# Substitutions in a nanobody against a Gordonia protein

The target is a putative restriction endonuclease domain-containing protein from Gordonia.

Target sequence: MKVLPEFEVVLNADYRPTIRVPDLVVCRRNAGGRSLVARDVLLAVEIVSPSSRRVDHVTKREEYAAAGIQDYWIVDLDREVRLTALTLTKDGYDEVAATGEFFSDKPFPMRLDLHSLTT

Starting nanobody: QVQLQESGGGLVQAGGSLRLSCTASGRTSSSMILGWFRQAPGKDREFVAAIVGRRATIDNAGSVKGRFTISRDNAKNTVYLQMNSLKPEDTAVYYCAALVLTVGGEVDLKKYWGQGTQVTVSS

The two are predicted to dock like this:
Amino acid sequence: MKVLPEFEVVLNADYRPTIRVPDLVVCRRNAGGRSLVARDVLLAVEIVSPSSRRVDHVTKREEYAAAGIQDYWIVDLDREVRLTALTLTKDGYDEVAATGEFFSDKPFPMRLDLHSLTT
Amino acid sequence: QVQLQESGGGLVQAGGSLRLSCTASGRTSSSMILGWFRQAPGKDREFVAAIVGRRATIDNAGSVKGRFTISRDNAKNTVYLQMNSLKPEDTAVYYCAALVLTVGGEVDLKKYWGQGTQVTVSS
Repeated sequence: MKVLPEFEVVLNADYRPTIRVPDLVVCRRNAGGRSLVARDVLLAVEIVSPSSRRVDHVTKREEYAAAGIQDYWIVDLDREVRLTALTLTKDGYDEVAATGEFFSDKPFPMRLDLHSLTT
Repeated sequence: QVQLQESGGGLVQAGGSLRLSCTASGRTSSSMILGWFRQAPGKDREFVAAIVGRRATIDNAGSVKGRFTISRDNAKNTVYLQMNSLKPEDTAVYYCAALVLTVGGEVDLKKYWGQGTQVTVSS
């Protein structure tokens, strides 16, 4: 896996394609070229501030879910670093509980100590 | 395993300017997110600004209202905070912060803090 900052992701291939630039993208090492397509994205990460939190969060959540991006993290920069981890289901994104230590092995191994992020 | 060193704080009159610097060392990454938080006496720490990659910037528009500009020199692993039109309410300890997303055997997100630099804005 590799991490790409500020890298274009084509969310669909329609007449007017939706292109987004997540703050960070995790993809397979051999994925790339000039841009990624949504299926190459293992994890999208967006950094939000107090002033932009609502608009960016809602719009991108819907767009990433529609594009089939499996995992989506929202990193909130306020008094402390807070993480919301979203995992795509048949019914859209489910928020994974974000307290204490988070661990998942699907679609790939993830481990977060959320307490250390808040201190 | 990232160390952050701030510099550039000090005393300045209201309406003046300061430029803070923060140099990252250790196991750094080009995808590292760098930013600034501040904490005034008796108040909670608050977000000031962050930069992702080379150019994507985020700020706390409610508190700084376009007076502060964050920038980055990747060759020096250094982030800058240019603070203009300073007000007494900008008086605080300013902390450099780094977020590092790692993708070794597992995906992990780590946070690092600098020791802080004092900025004092007099009337």

Every structure and every effect on binding described here is a computed prediction, not a measurement.

1. A56L+V103M+D108E+K110T is predicted to weaken binding greatly relative to the starting nanobody, the first incumbent. In the incumbent, binder Ala56 in CDR2 lies against target Glu6, and binder Val103 in CDR3 nestles among target Met1, Lys2, Val3 and Val26; the other two positions make little contact. Methionine may be too long for the valine's site, but the mutant cannot be placed reliably on the target, so the cause stays open.

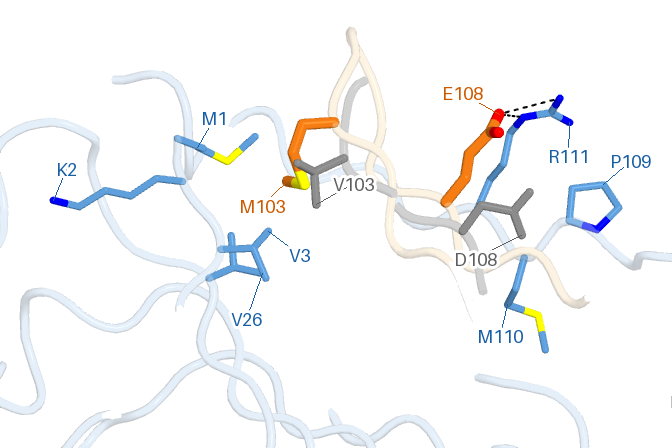
V103M and D108E near target Met1, Val3, Val26 and Arg111, with old side chains gray, new ones orange and target residues blue. Only one of the repeated predictions is pictured each time, with dashes for its possible hydrogen bonds; the text counts only contacts that most of the models share.

2. With A50Y+L99Y, the complex is expected to be less stable. Binder Tyr50 gains a hydrogen bond to the backbone of target Ile47, while position 99 trades target Val81 for Leu77 and Leu117. The binder's framework Phe47, however, loses its hold on target Leu77 and Asp78, suggesting that the added bulk displaces an existing contact.

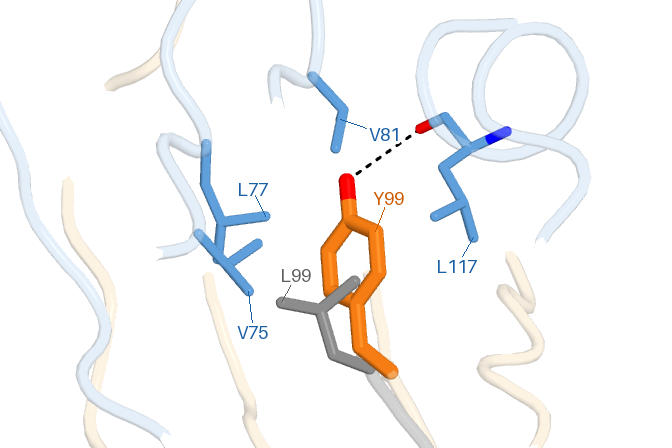
L99Y with target Val75, Leu77, Val81 and Leu117.

3. A56R+K111L: predicted binding improves over the incumbent. Binder Arg56 keeps the backbone hydrogen bond to target Glu6 and adds a salt bridge to target Asp23 and a hydrogen bond to the backbone of target Ile47. In CDR3, where lysine bonded to the backbone of target Ser116 and Leu117, binder Leu111 lies against nonpolar target Val81 and Leu114 and pairs its backbone with target Asp113. Either substitution could explain the gain, and both are carried forward in the new incumbent.

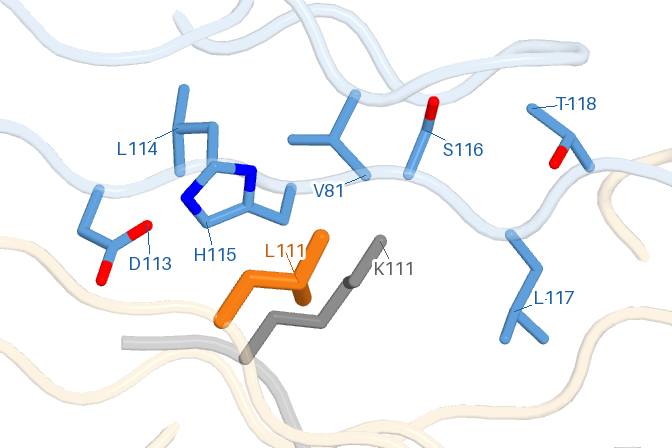
K111L with target Val81, Asp113, Leu114 and Leu117.

4. R56I+V107I weakens modelled binding. Binder Ile107 retains the backbone pairing with target Pro109 and Arg111 and fits among target Val26, Leu43, Trp73 and Phe108. Binder Ile56 keeps none of the arginine's contacts, making the lost salt bridge and hydrogen bonds the likelier cause.

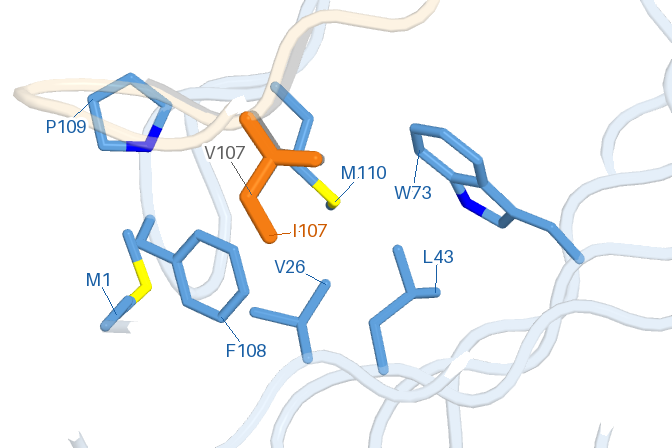
V107I with target Val26, Leu43, Trp73 and Phe108.

5. If the binder acquires I33V, the complex is predicted to be about as stable as before. The shorter CDR1 side chain still reaches target Ile47 but no longer Leu24, so that contact appears dispensable here. A tie leaves the incumbent in place.

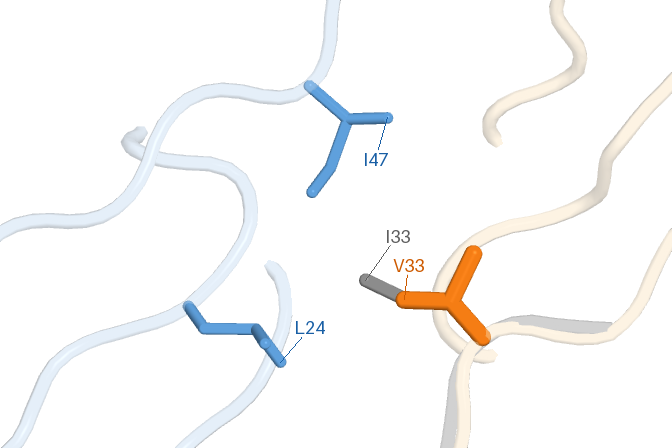
I33V with target Leu24 and Ile47.

6. G53A+R55Q: computed binding holds steady. In CDR2, binder Ala53 adds a methyl group against target Pro5, while position 55 only grazes target Glu6 with either side chain. Binder Val52 shifts from target Ile47 to Glu6, and these small exchanges bring no net benefit.

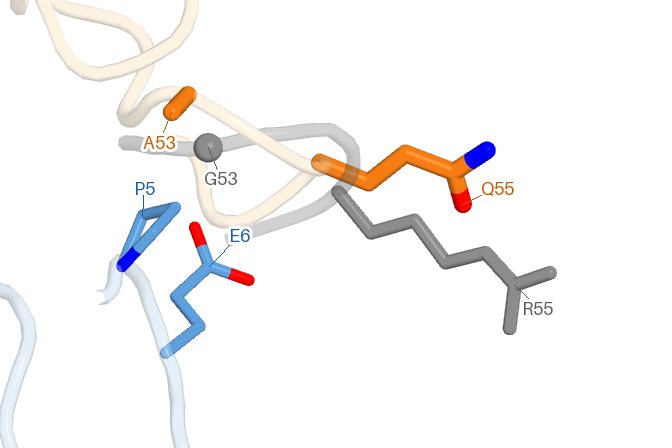
G53A and R55Q with target Pro5 and Glu6.

7. S31G+G53R+G104D+L109E leaves predicted binding essentially unchanged. Binder Leu109 lies against target Trp73, Leu112 and Leu114 and pairs with the target backbone; glutamate loses that pairing and meets target Trp73, Leu83 and Phe108. A charge in such nonpolar surroundings is usually costly. The binder shifts, however, and new contacts may compensate: its Arg53 meets target Pro5 and Glu6, and its Arg45 forms a salt bridge with target Glu101.

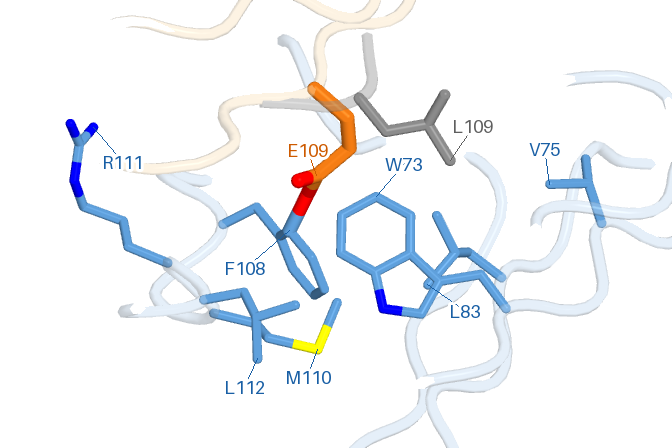
L109E with target Trp73, Leu83, Phe108 and Leu112.

8. With L99I+G105D, the modelled complex is about as stable as the incumbent's. Isoleucine branches closer to the backbone than leucine, and at binder position 99 it loosens the contact with target Val75, at no evident cost. Binder position 105 remains at the fringe, near target Pro109.

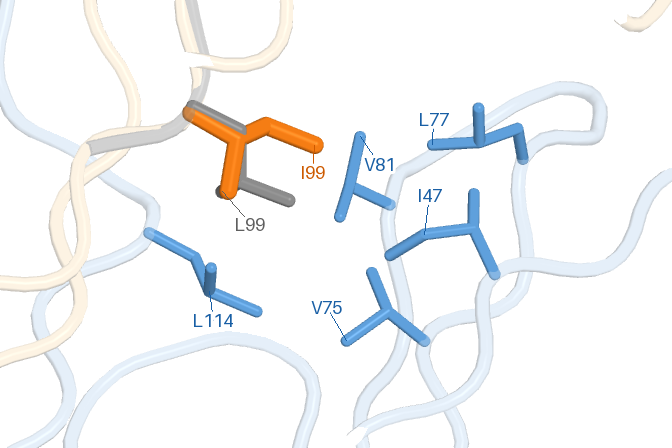
L99I with target Val75, Leu77 and Val81.

9. S31A+L111P: predicted binding deteriorates. Binder Ala31 touches target Pro5 as serine did. Binder Pro111, by contrast, leaves target Val81 and Leu114 for Ser116 and Leu117, and the backbone bond to target Asp113 disappears. Proline has no amide hydrogen and suits strand pairing poorly, so it is the probable cause.

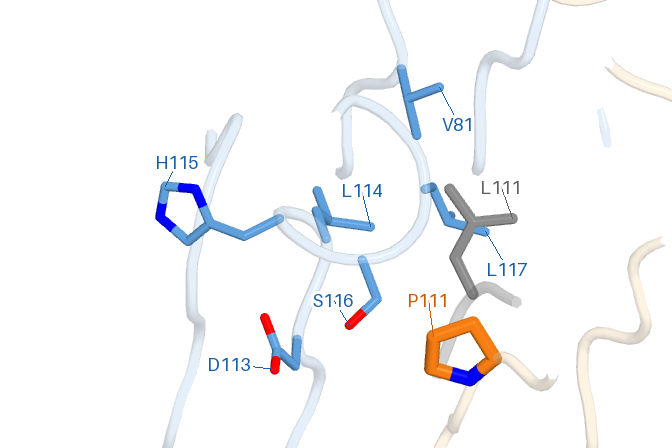
L111P with target Val81, Asp113, Leu114, Ser116 and Leu117.

10. G53S+D59S+G104V+G105V makes little difference to computed binding. Binder Ser53 gains a hydrogen bond to target Glu6, while binder Ser59, like the aspartate, only brushes target Ser49 and Ser51. Neither new CDR3 valine finds a lasting partner, so their nonpolar surface seems to go unused.

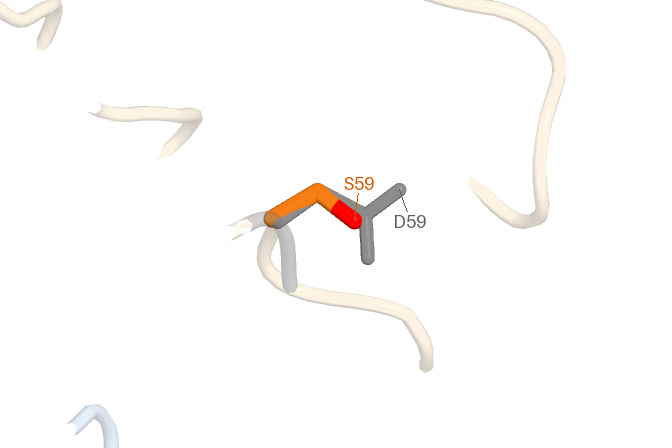
D59S, with no target residue near enough to draw.

11. If the binder acquires I33L+I58L+V103G+L111Y, the complex is expected to be less stable. Both new leucines still touch target Ile47, and binder Tyr111 preserves the contacts with target Val81, Asp113 and Leu114. Binder Gly103 abandons target Met1, Lys2, Val3 and Val26. This is the most conspicuous loss, although four simultaneous substitutions prevent a firm attribution.

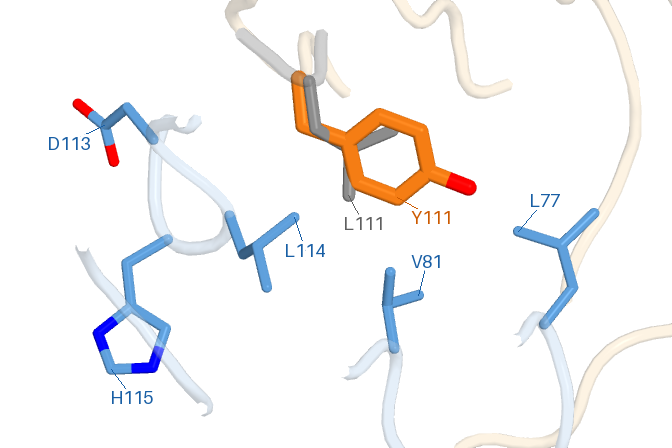
L111Y with target Val81, Asp113 and Leu114.

12. I58S+L101I+V103A+G105Q: modelled binding stays level with the incumbent. Binder Ala103 still reaches target Met1 and Lys2, and binder Ile101 covers target Val3 and Leu24 as leucine did. Binder Ser58 exchanges packing on target Ile47 for a backbone hydrogen bond to target Ser51. Meanwhile the salt bridge to target Asp23 passes from binder Arg56 to Arg55, which may cushion the rearrangement.

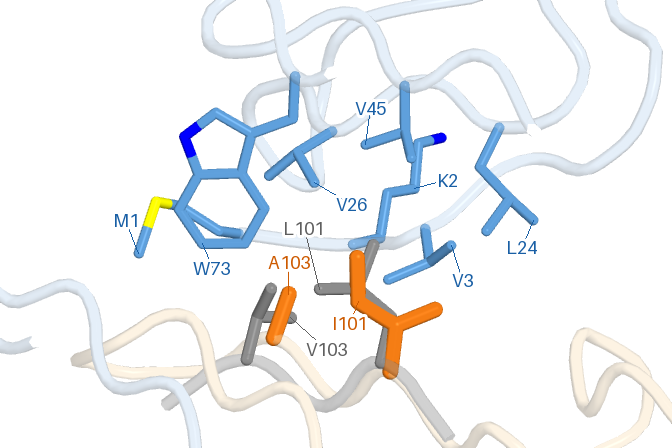
V103A and L101I with target Met1, Lys2, Val3, Leu24 and Val26.

13. R56V+I58T is predicted to leave binding about the same. Binder Val56 makes no stable contact, and binder Thr58 lets go of target Ile47. Binder Arg55, however, takes over the bonds to target Glu6, Asp23 and Ile47. In mutant 4 it recovers only the first of these, which suggests that the full set matters more than which arginine supplies it.

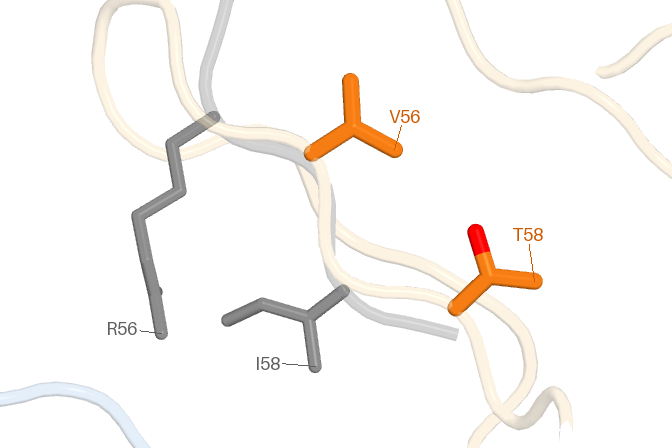
R56V and I58T, with the old binder laid onto the new pose and no target residue near enough to draw.

14. With V107G, the predicted complex is more stable. Glycine gives up the valine's packing against target Met1, Trp73, Phe108 and Met110 but keeps the backbone pairing with target Pro109 and Arg111. Binder Val103 now reaches target Phe108, though the contacts do not readily explain a net gain. This mutant becomes the incumbent.

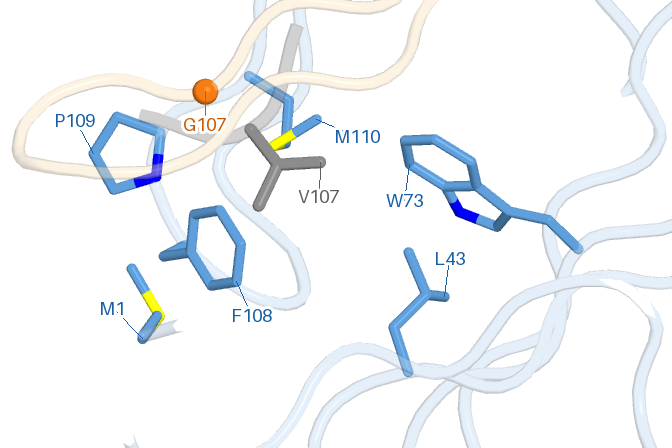
V107G with target Met1, Trp73, Phe108 and Met110.

15. V103G: computed binding deteriorates sharply. Binder Val103 contacts target Met1, Lys2, Val3, Val26 and Phe108, whereas glycine only skims this patch. The lone substitution points to the valine as a nonpolar anchor, perhaps especially important when binder position 107 also lacks a side chain.

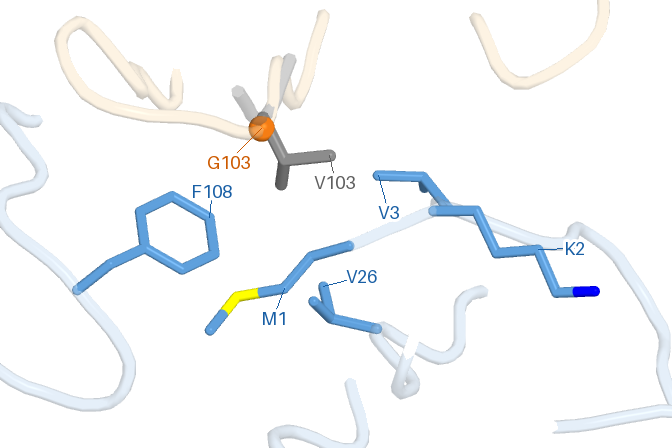
V103G with target Met1, Lys2, Val3, Val26 and Phe108.

16. G53H+G105P+G107I+D108T strengthens predicted binding. Binder His53 rests on target Pro5 and Glu6, and binder Ile107 fills the nonpolar site at target Met1, Leu43, Trp73 and Phe108 with its backbone pairing intact. Binder Pro105 and Thr108 hardly touch the target but may shape the loop, where binder Glu106 gains a salt bridge to target Arg111. No one substitution can be credited, and all four are carried forward.

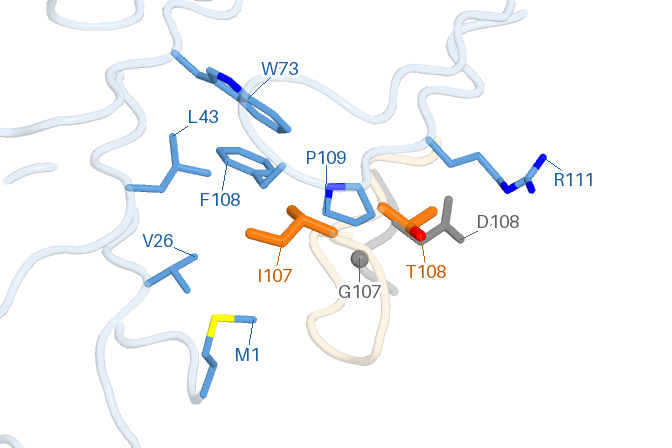
G107I and D108T with target Met1, Leu43, Trp73, Phe108 and Arg111.

The best design overall is mutant 16, which differs from the start by G53H+A56R+G105P+V107I+D108T+K111L. It is predicted to bind far better than the starting nanobody, and its interface is modelled with confidence.

Final sequence: QVQLQESGGGLVQAGGSLRLSCTASGRTSSSMILGWFRQAPGKDREFVAAIVHRRRTIDNAGSVKGRFTISRDNAKNTVYLQMNSLKPEDTAVYYCAALVLTVGPEITLKLYWGQGTQVTVSS

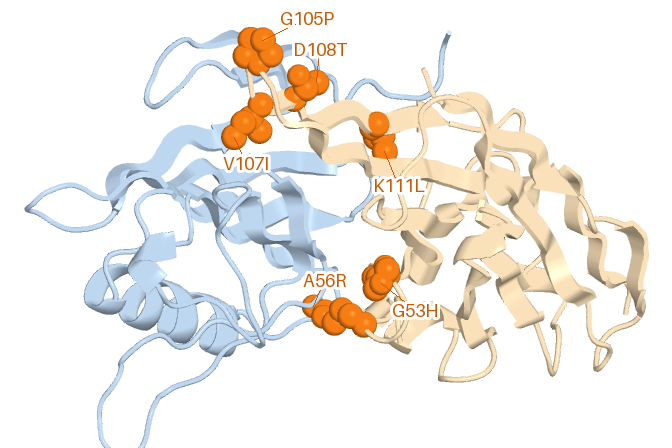
The whole final complex, with the target pale blue, the binder pale orange and side chains that differ from the start as orange spheres.

Against this target, the predictions favor a CDR3 whose backbone at positions 107, 109 and 111 pairs with target Pro109, Arg111 and Asp113. Nonpolar side chains accompany that pairing: valine at binder position 103 for the patch around target Val3 and Val26, with alanine tolerated in one combination, and leucine at binder position 111 for target Val81 and Leu114. Binder position 107 follows no simple size rule, since glycine and isoleucine both appear in improved mutants. In CDR2, the predictions favor an arginine that reaches target Asp23 and the backbone of target Ile47, from binder position 56 or alternatively 55.

They argue most clearly against glycine at binder position 103. On the weaker evidence of combined substitutions, they also disfavor proline at 111, paired tyrosines at 50 and 99, and removing binder Arg56 with nothing to replace its salt bridge.